# Interface chemistry of a minibinder against a zinc- or iron-chelating domain protein

## The binding site and the starting design

The target was a zinc- or iron-chelating domain-containing protein from *Desulfonauticus*. Its binding site posed a mixed chemical problem. Nonpolar and aromatic side chains lay close to acidic and basic ones, and a glycine-rich loop offered mostly backbone. A binder therefore had to bury greasy surface without leaving charges or polar groups poorly matched.

Target sequence: MDKEIFYCQKCGHCCEGKGGIVVSLEEQNKISSFLNLSIEQFQKKYLEKNQDKDVIKTKNNVCIFFDPKKGCGIHPVKPKVCAAWPFFRGNLVDENAFEMAKTYCPGINKNVSFEKFKKYGISYLKENNLICEEKKGPTALQIKDLL

Starting binder sequence: MKLSKKIKKIIRKILEKETKGERKKLKKLFKEDFQSQGMEEESFKKKFNKMFSKLIDKKQEEVVKELE

The predicted pose of the binder on its target:
């Protein structure tokens, strides 16, 4: 990650919101293995259902894996949506959305232009296999039309 | 010359009125992104209101600075 564009400040703002981190079965397998848990133990301890989707549990409206001192406790195996922030589709297609994200997330360099942020973000998502096909995953990661 | 608290409140009300359409557009964009991740409606509304309020805070500070 180019620190001139984004450098996580461990503020926890992106970890806020109940039901906000959907995880696929593949991601559940990676996280459970990282934690040395069976998938059933992991699901019982760290997941809840939101409608028919598996989401990571929250404590006090914040992701259960977030630690104020150390940041994300599963950083090496972060879900795709967590690894993709701040480069969600809305922030790449609308300059005002980018400016709002910039005021909310201190990890976004205050001086970076929308054009530079967008160009870097698209490249980053592509290089890290964080792009979803249209209608086949989180809308936030459906950016194939911007390539 | 420092602007009064009353004038700063007027500036904020004007900004809120002038950004009403922008707020609606931004809410739709962020709703699509955050709800596709599974975020509950109440959590999204709270998060969006906080984000937009910070944006308006910044715009208000810029206007006040230019007038002072």
């Amino acid at each position: 990650m180019d620190k001139e564009i984004f450098y996580c400040q461990k503020c926890g703002h992106c970890c806020e919101g109940k039901g906000g981190i959907v995880v696929s079965l593949e991601e559940q397998n990676k996280i459970s293995s990282f934690l040395n848990l069976s998938i059933e133990q992991f699901q019982k301890k760290y997941l809840e259902k939101n409608q028919d989707k598996d989401v990571i549990k929250t404590k006090n409206n914040v992701c259960i894996f977030f630690d104020p001192k150390k940041g994300c406790g599963i950083h090496p195996v972060k879900p795709k949506v967590c690894a993709a922030w701040p480069f969600f589709r809305g922030n790449l297609v609308d300059e005002n959305a980018f400016e709002m994200a910039k005021t909310y997330c201190p990890g976004i360099n205050k001086n970076v232009s929308f054009e530079k942020f967008k160009k870097y973000g698209i490249s980053y998502l592509k290089e890290n296999n964080l792009i979803c096909e249209e209608k086949k995953g989180p809308t936030a990661l459906q950016i194939k039309d911007l390539l | 010359m420092k602007l009064s608290k009353k004038i700063k409140k007027i500036i904020r009300k004007i900004l809120e009125k002038e950004t009403k359409g922008e707020r609606k557009k931004l809410k739709k964009l962020f709703k699509e992104d955050f709800q596709s991740q599974g975020m509950e409606e109440e959590s999204f509304k709270k998060k969006f209101n906080k984000m937009f309020s910070k944006l308006i805070d910044k715009k208000q500070e810029e206007v006040v600075k230019e007038l002072e």

The structures were modelled, and every effect on binding given here likewise comes from a structure prediction model, not from a laboratory test.

The 68-residue binder met the target through two helices and the loop between them. Helix 1 and the loop faced the target's G17–V22 loop and the patch around V81, F88 and A140. Helix 2 ran along H13, E16, M100 and Y104. Each mutant was compared with the parent, the best design so far, and replaced it only if predicted to bind better.

## Helix 1, the loop and the F88 patch

The first mutant carried F30E/Q37M, both in helix 1. Should these replacements be adopted, the target was predicted to be held more tightly. F30 had packed on the target's A97 and M100, and E30 kept only M100. Q37 had touched V81 alone, whereas M37 packed on V81, F88, P138 and A140, and its backbone hydrogen-bonded to that of V22. A nonpolar side chain probably suited this patch better than a polar amide, though the two changes were not separated. Both entered the parent.

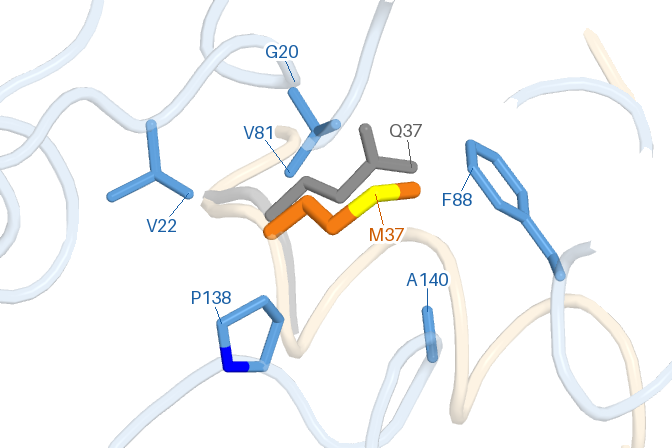
Close-up of Q37M, with the old side chain in gray, the new one in orange and target residues G20, V22, V81, F88, P138 and A140 in blue. The close-ups each come from a single predicted structure, whose polar contacts are dashed; the text goes by what most predictions agree on, which may be fewer bonds.

The next mutant combined E22P in helix 1 with M39K in the loop. Quick pass on E22P/M39K: the pair was predicted to hurt binding. E22 had hydrogen-bonded to the target's N96, and P22 made no steady contact. M39 had packed on G17 and G20 and paired backbone to backbone with G19. K39 instead hydrogen-bonded to the backbone of C14 and E16. These new polar contacts may not have repaid the lost loop contacts.

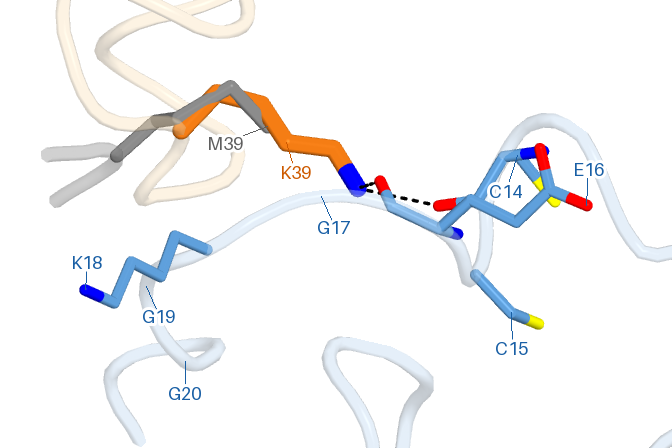
Close-up of M39K, with target residues C14, C15, E16, G17, K18, G19 and G20.

D33S/M37R changed two helix 1 positions. In the presence of these replacements, predicted binding to the target appeared diminished. The D33 side chain had hydrogen-bonded to the backbone of the target's G90, while S33 only packed on F88. R37 hydrogen-bonded to the backbone of C14 and touched I21 and F88, but gave up V81, P138 and A140. A charged side chain was probably a poor match for that nonpolar patch.

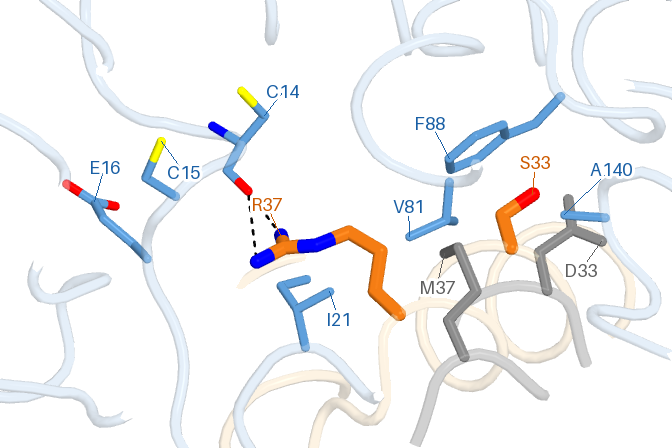
Close-up of M37R and D33S, with target residues C14, C15, E16, I21, V81, F88 and A140.

M37W/M51F placed a larger aromatic side chain in each helix. Given these replacements, the mutant was expected to fall short of the parent in binding the target. W37 kept V81 and F88 and added C14 and W85, but lost P138, A140 and the backbone bond to V22. F51 kept M100 and Y104 and added H13 and T103. The neighboring M39 lost its backbone pairing with G19, so the bulk of tryptophan may have disturbed the loop.

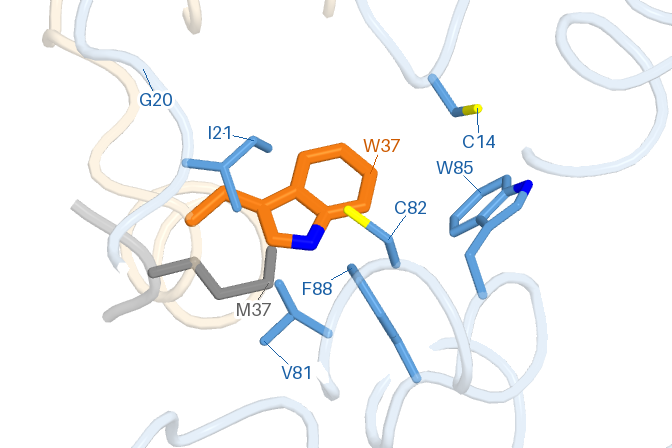
Close-up of M37W, with target residues C14, G20, I21, V81, C82, W85 and F88.

S36F/K47Q altered the end of helix 1 and the start of helix 2. Should they be adopted, the target was predicted to be held about equally tightly. S36 had packed on P138 and T139, and its side chain had hydrogen-bonded to the backbone of T139 and A140. F36 packed on V81, F88, P138, A140 and L141 instead. Q47 kept K47's contact with Y104 but lost its hydrogen bonds to the backbone of H13 and E16. The added nonpolar contact may have offset the lost polar ones.

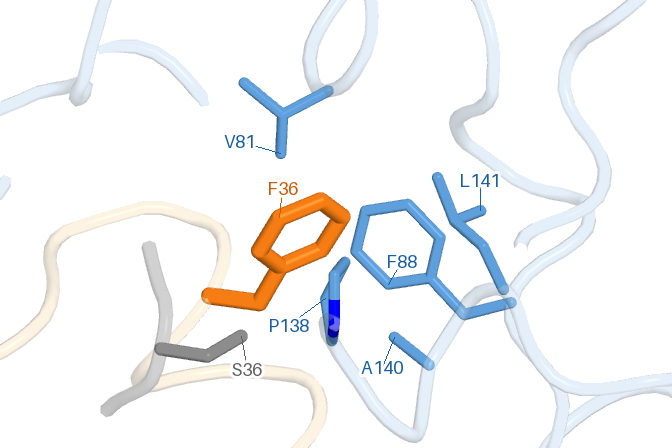
Close-up of S36F, with the old binder laid onto the new pose and target residues V81, F88, P138, A140 and L141.

D33T/F52Y paired a helix 1 replacement with one in helix 2. Quick pass on D33T/F52Y: it was predicted to hurt binding. T33, like S33 before it, lost the hydrogen bond to the backbone of G90 and packed on F88. Y52 made only slight contact with M100, on which F52 had packed. The missing hydrogen bond may have contributed, but the whole binder also shifted, which blurs the cause.

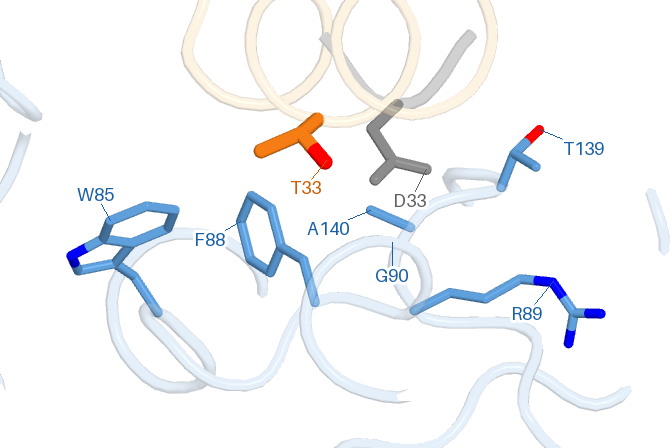
Close-up of D33T, with target residues W85, F88, R89, G90, T139 and A140.

## The helices around M100

L26E/M51I changed one residue in each helix. In the presence of these replacements, predicted binding appeared greatly diminished. L26 had packed on the target's N96 and A97. E26 touched N96 and M100 but sat close to D94, which carries the same negative charge. I51 kept M51's contacts with M100 and Y104. Charge repulsion at position 26 is a likely contributor, although the pair was not split.

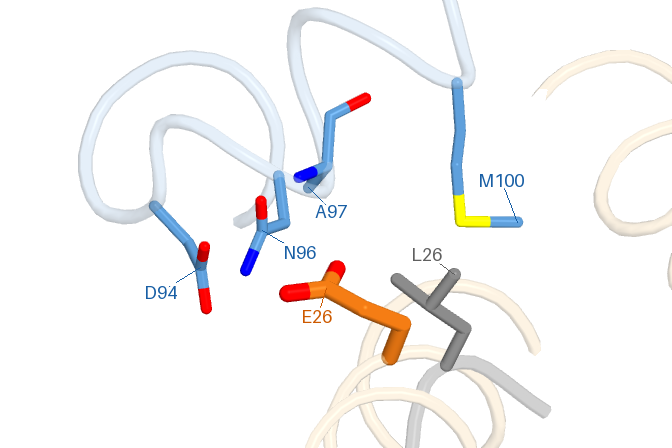
Close-up of L26E, with target residues D94, N96, A97 and M100.

F48L/K54S shortened two helix 2 side chains. Given these replacements, the mutant was expected to fall far short of the parent in binding the target. F48 had packed on M100, and L48 only grazed it. S54 exchanged K54's contact with Y104 for one with T103. Elsewhere, M37 lost P138 and A140, while K47 gained a salt bridge with E16. Leucine, smaller and without a ring, probably filled the space beside M100 less well.

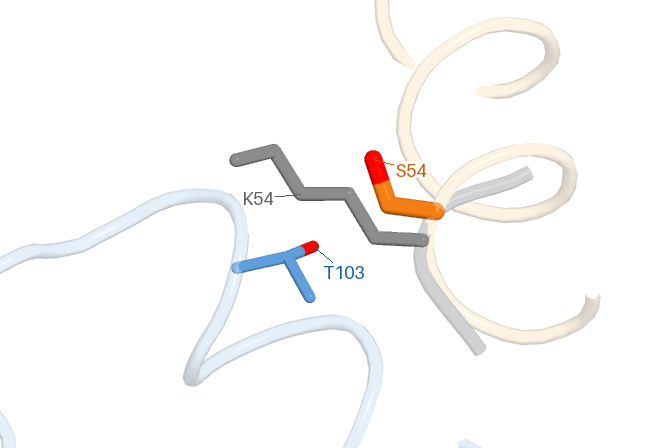
Close-up of K54S, with the old binder laid onto the new pose and target residue T103.

E40R/L55F changed the loop and helix 2. Should they be adopted, the target was predicted to be held about as tightly as before. R40 kept E40's backbone pairing and packing with the target's K18, despite the like charges now close together. F55 kept L55's contacts with E99 and M100 and added N96. M37 lost its backbone bond to V22. The main contacts at both replaced positions survived, which fits the small effect.

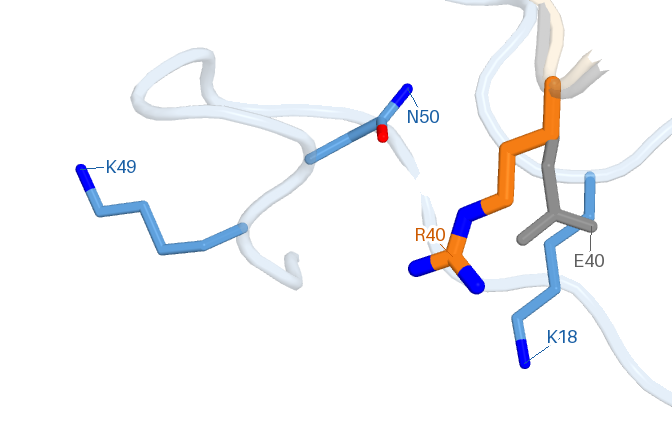
Close-up of E40R, with target residues K18, K49 and N50.

## Helix 2 facing H13, E16 and E99

K50R/K54M replaced two lysines in helix 2. Quick pass on K50R/K54M: it was predicted to help binding. K50 had formed a salt bridge with the target's E16 and packed on Y104. R50 kept the salt bridge and added a hydrogen bond to H13 and packing against it. M54 kept K54's contact with Y104 and added T103. Arginine can form more hydrogen bonds than lysine, which may have helped, but the two changes were not separated. Both joined the parent.

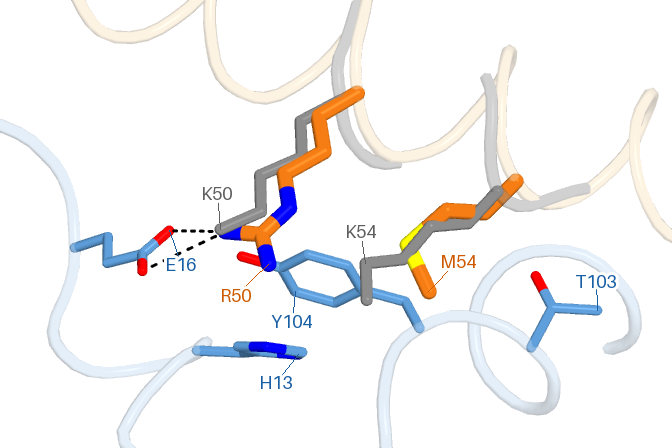
Close-up of K50R and K54M, with target residues H13, E16, T103 and Y104.

E40D/L55I made conservative changes in the loop and helix 2. In the presence of these replacements, predicted binding appeared greatly diminished. D40 kept the backbone pairing with K18 but no longer packed on it. I55 held M100 but lost E99, and K58 no longer packed on T103. These modest losses do not readily account for so large a drop.

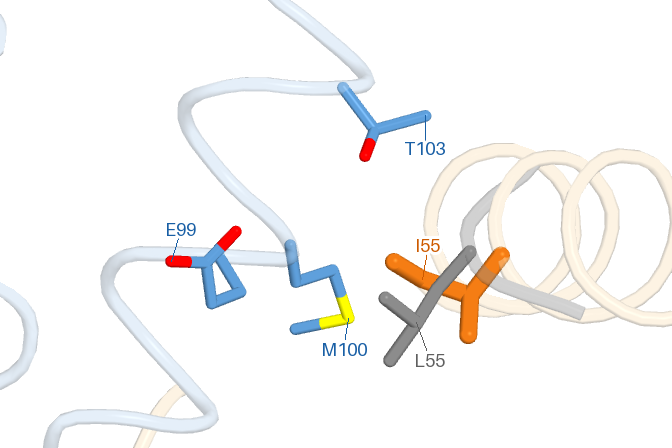
Close-up of L55I, with target residues E99, M100 and T103.

S36G/L55Y removed a side chain from helix 1 and enlarged one in helix 2. Given these replacements, the mutant was expected to roughly equal the parent in binding the target. G36 lost S36's packing on P138 and T139 and its hydrogen bonds to the backbone of T139 and A140, while its own backbone hydrogen-bonded to K53. Y55 kept E99 and M100. K58 lost its salt bridge with E99, but K25 gained one with D94, so the charge contacts may have balanced.

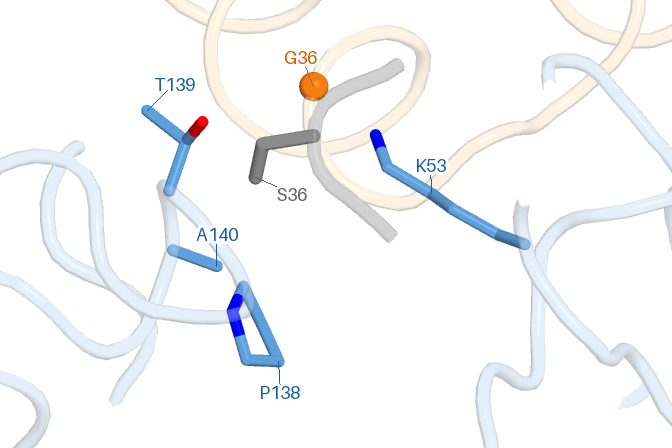
Close-up of S36G, with target residues K53, P138, T139 and A140.

Q35L/K58R changed a residue at the edge of helix 1 and one in helix 2. Should they be adopted, the target was predicted to be held about equally tightly. Both Q35 and L35 made only marginal contact with K53. R58 kept K58's salt bridge with E99 and its packing on T103, as expected from a side chain of the same charge.

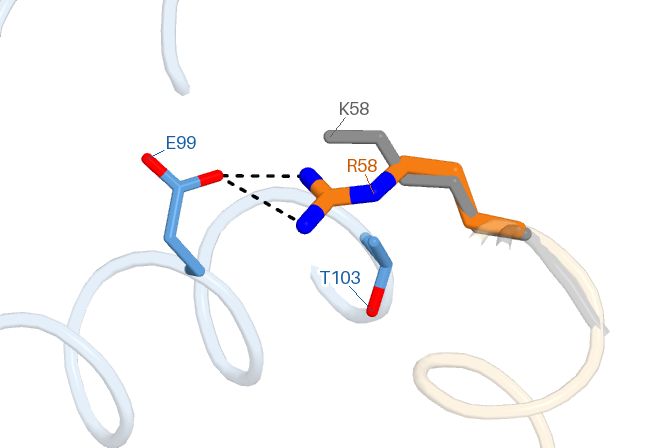
Close-up of K58R in the mutant that also carried Q35L, with target residues E99 and T103.

K25R/K58R put arginine at one position in each helix. Quick pass on K25R/K58R: it was predicted to be roughly binding-neutral. K25 had no steady contact in the parent, whereas R25 formed a salt bridge with D94. R58 again kept the contacts with E99 and T103. The extra salt bridge apparently added little.

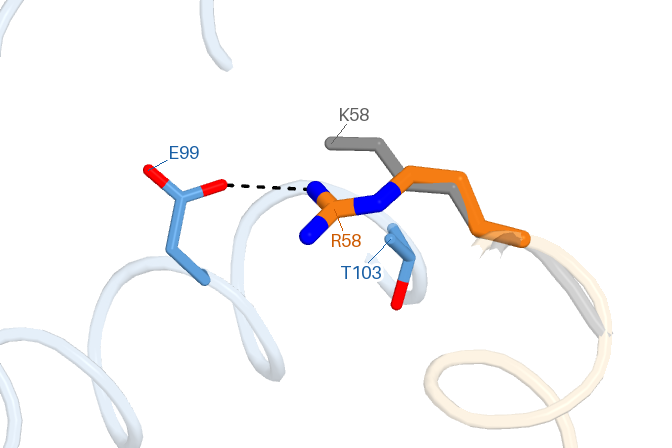
Close-up of K58R in the mutant that also carried K25R, with target residues E99 and T103.

## Helix 1, the loop and helix 2 revisited

E22P/M37L changed two helix 1 positions. In the presence of these replacements, predicted binding appeared more or less unaffected. P22 again lost the contacts with N96. L37 lost the backbone bond to V22 but still packed on V81, F88, P138 and A140. Keeping a nonpolar side chain on that patch may have been enough.

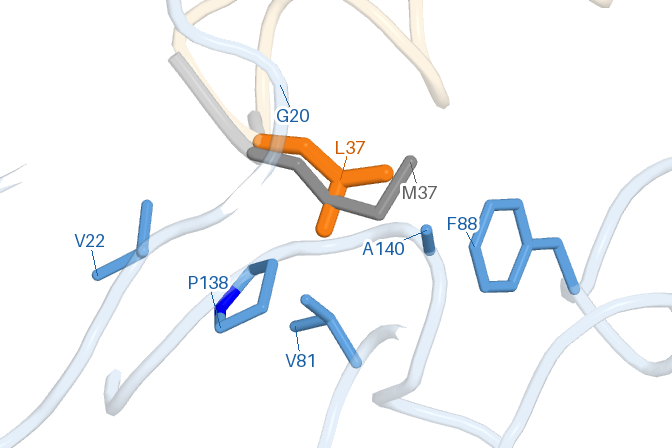
Close-up of M37L, with target residues G20, V22, V81, F88, P138 and A140.

M39L/K47Q changed the loop and helix 2. Given these replacements, the mutant was expected to fall short of the parent in binding the target. L39 packed on G17 but lost M39's backbone pairing with G19 and its contact with G20. Q47 hydrogen-bonded to Y104 but gave up the bonds to the backbone of H13 and E16. Because K47Q had been tolerated beside S36F, M39L is the likelier cause, though this was not isolated.

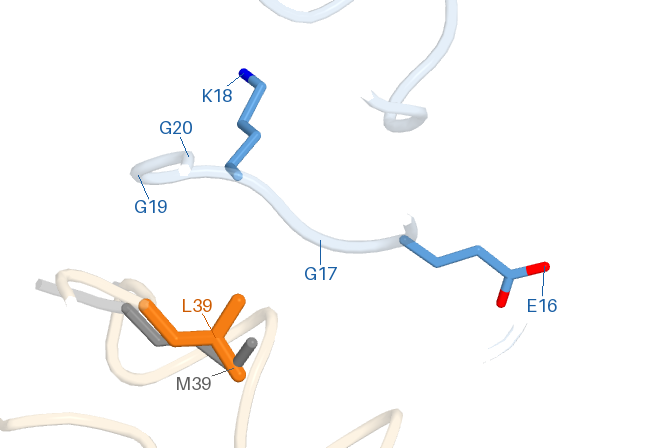
Close-up of M39L, with target residues E16, G17, K18, G19 and G20.

F48I/R50H changed two helix 2 positions. Should they be adopted, the target was predicted to be held much more weakly. I48 left M100 and packed on F88. H50 touched H13, E16 and Y104 and hydrogen-bonded to the backbone of H13, but lost R50's salt bridge with E16. Loss of the aromatic ring beside M100 may again have mattered, alongside the lost salt bridge.

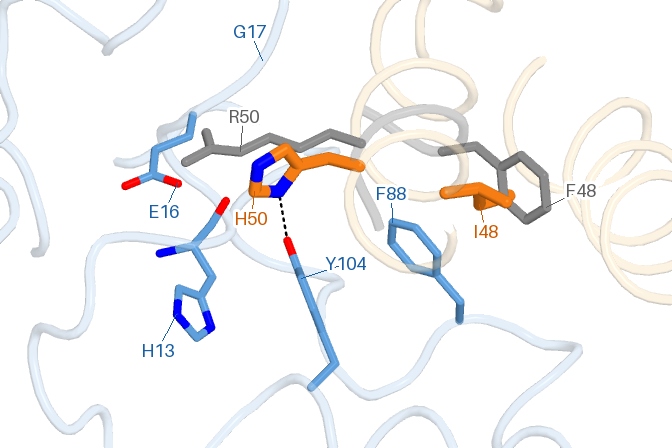
Close-up of R50H and F48I, with the old binder laid onto the new pose and target residues H13, E16, G17, F88 and Y104.

The best design overall was therefore the parent carrying F30E, Q37M, K50R and K54M, which was predicted to bind better than the starting binder.

Final binder sequence: MKLSKKIKKIIRKILEKETKGERKKLKKLEKEDFQSMGMEEESFKKKFNRMFSMLIDKKQEEVVKELE

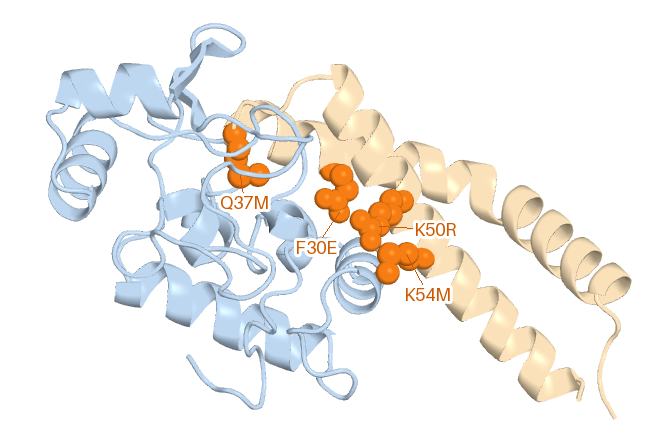
The whole final complex, with the target in pale blue, the binder in pale orange and the side chains that differ from the start as orange spheres.

## What this target wants from a binder

The predictions favored a nonpolar, flexible side chain at binder position 37, against the target's V81, F88, P138 and A140. Methionine came in with a gain and leucine was tolerated, while arginine and tryptophan appeared only in weaker mutants. The backbone bond to V22 seemed dispensable, since several mutants lost it at little cost.

Beside M100, the predictions favored phenylalanine at position 48. Both aliphatic substitutes appeared in mutants with large losses, each alongside another change. Leucine at position 26 also looked worth keeping, and an acid near D94 is best avoided. At position 55, phenylalanine and tyrosine were tolerated. Isoleucine appeared only with E40D in a much weaker mutant, so its own effect is unresolved.

Polar contacts mattered selectively. Aspartate at position 33, bonded to the backbone of G90, looked valuable because both substitutes accompanied weaker predicted binding. M39 deserves similar caution beside the glycine loop. Arginine at position 50, facing H13 and E16, and methionine at position 54, against T103 and Y104, were favored as a pair.

Other positions were more forgiving. Position 58 accepted either basic residue opposite E99, and position 36 accepted serine, phenylalanine or glycine. Overall, the predictions favored nonpolar side chains on the F88 and M100 surfaces, basic ones opposite E16 and E99, and no new negative charge near D94.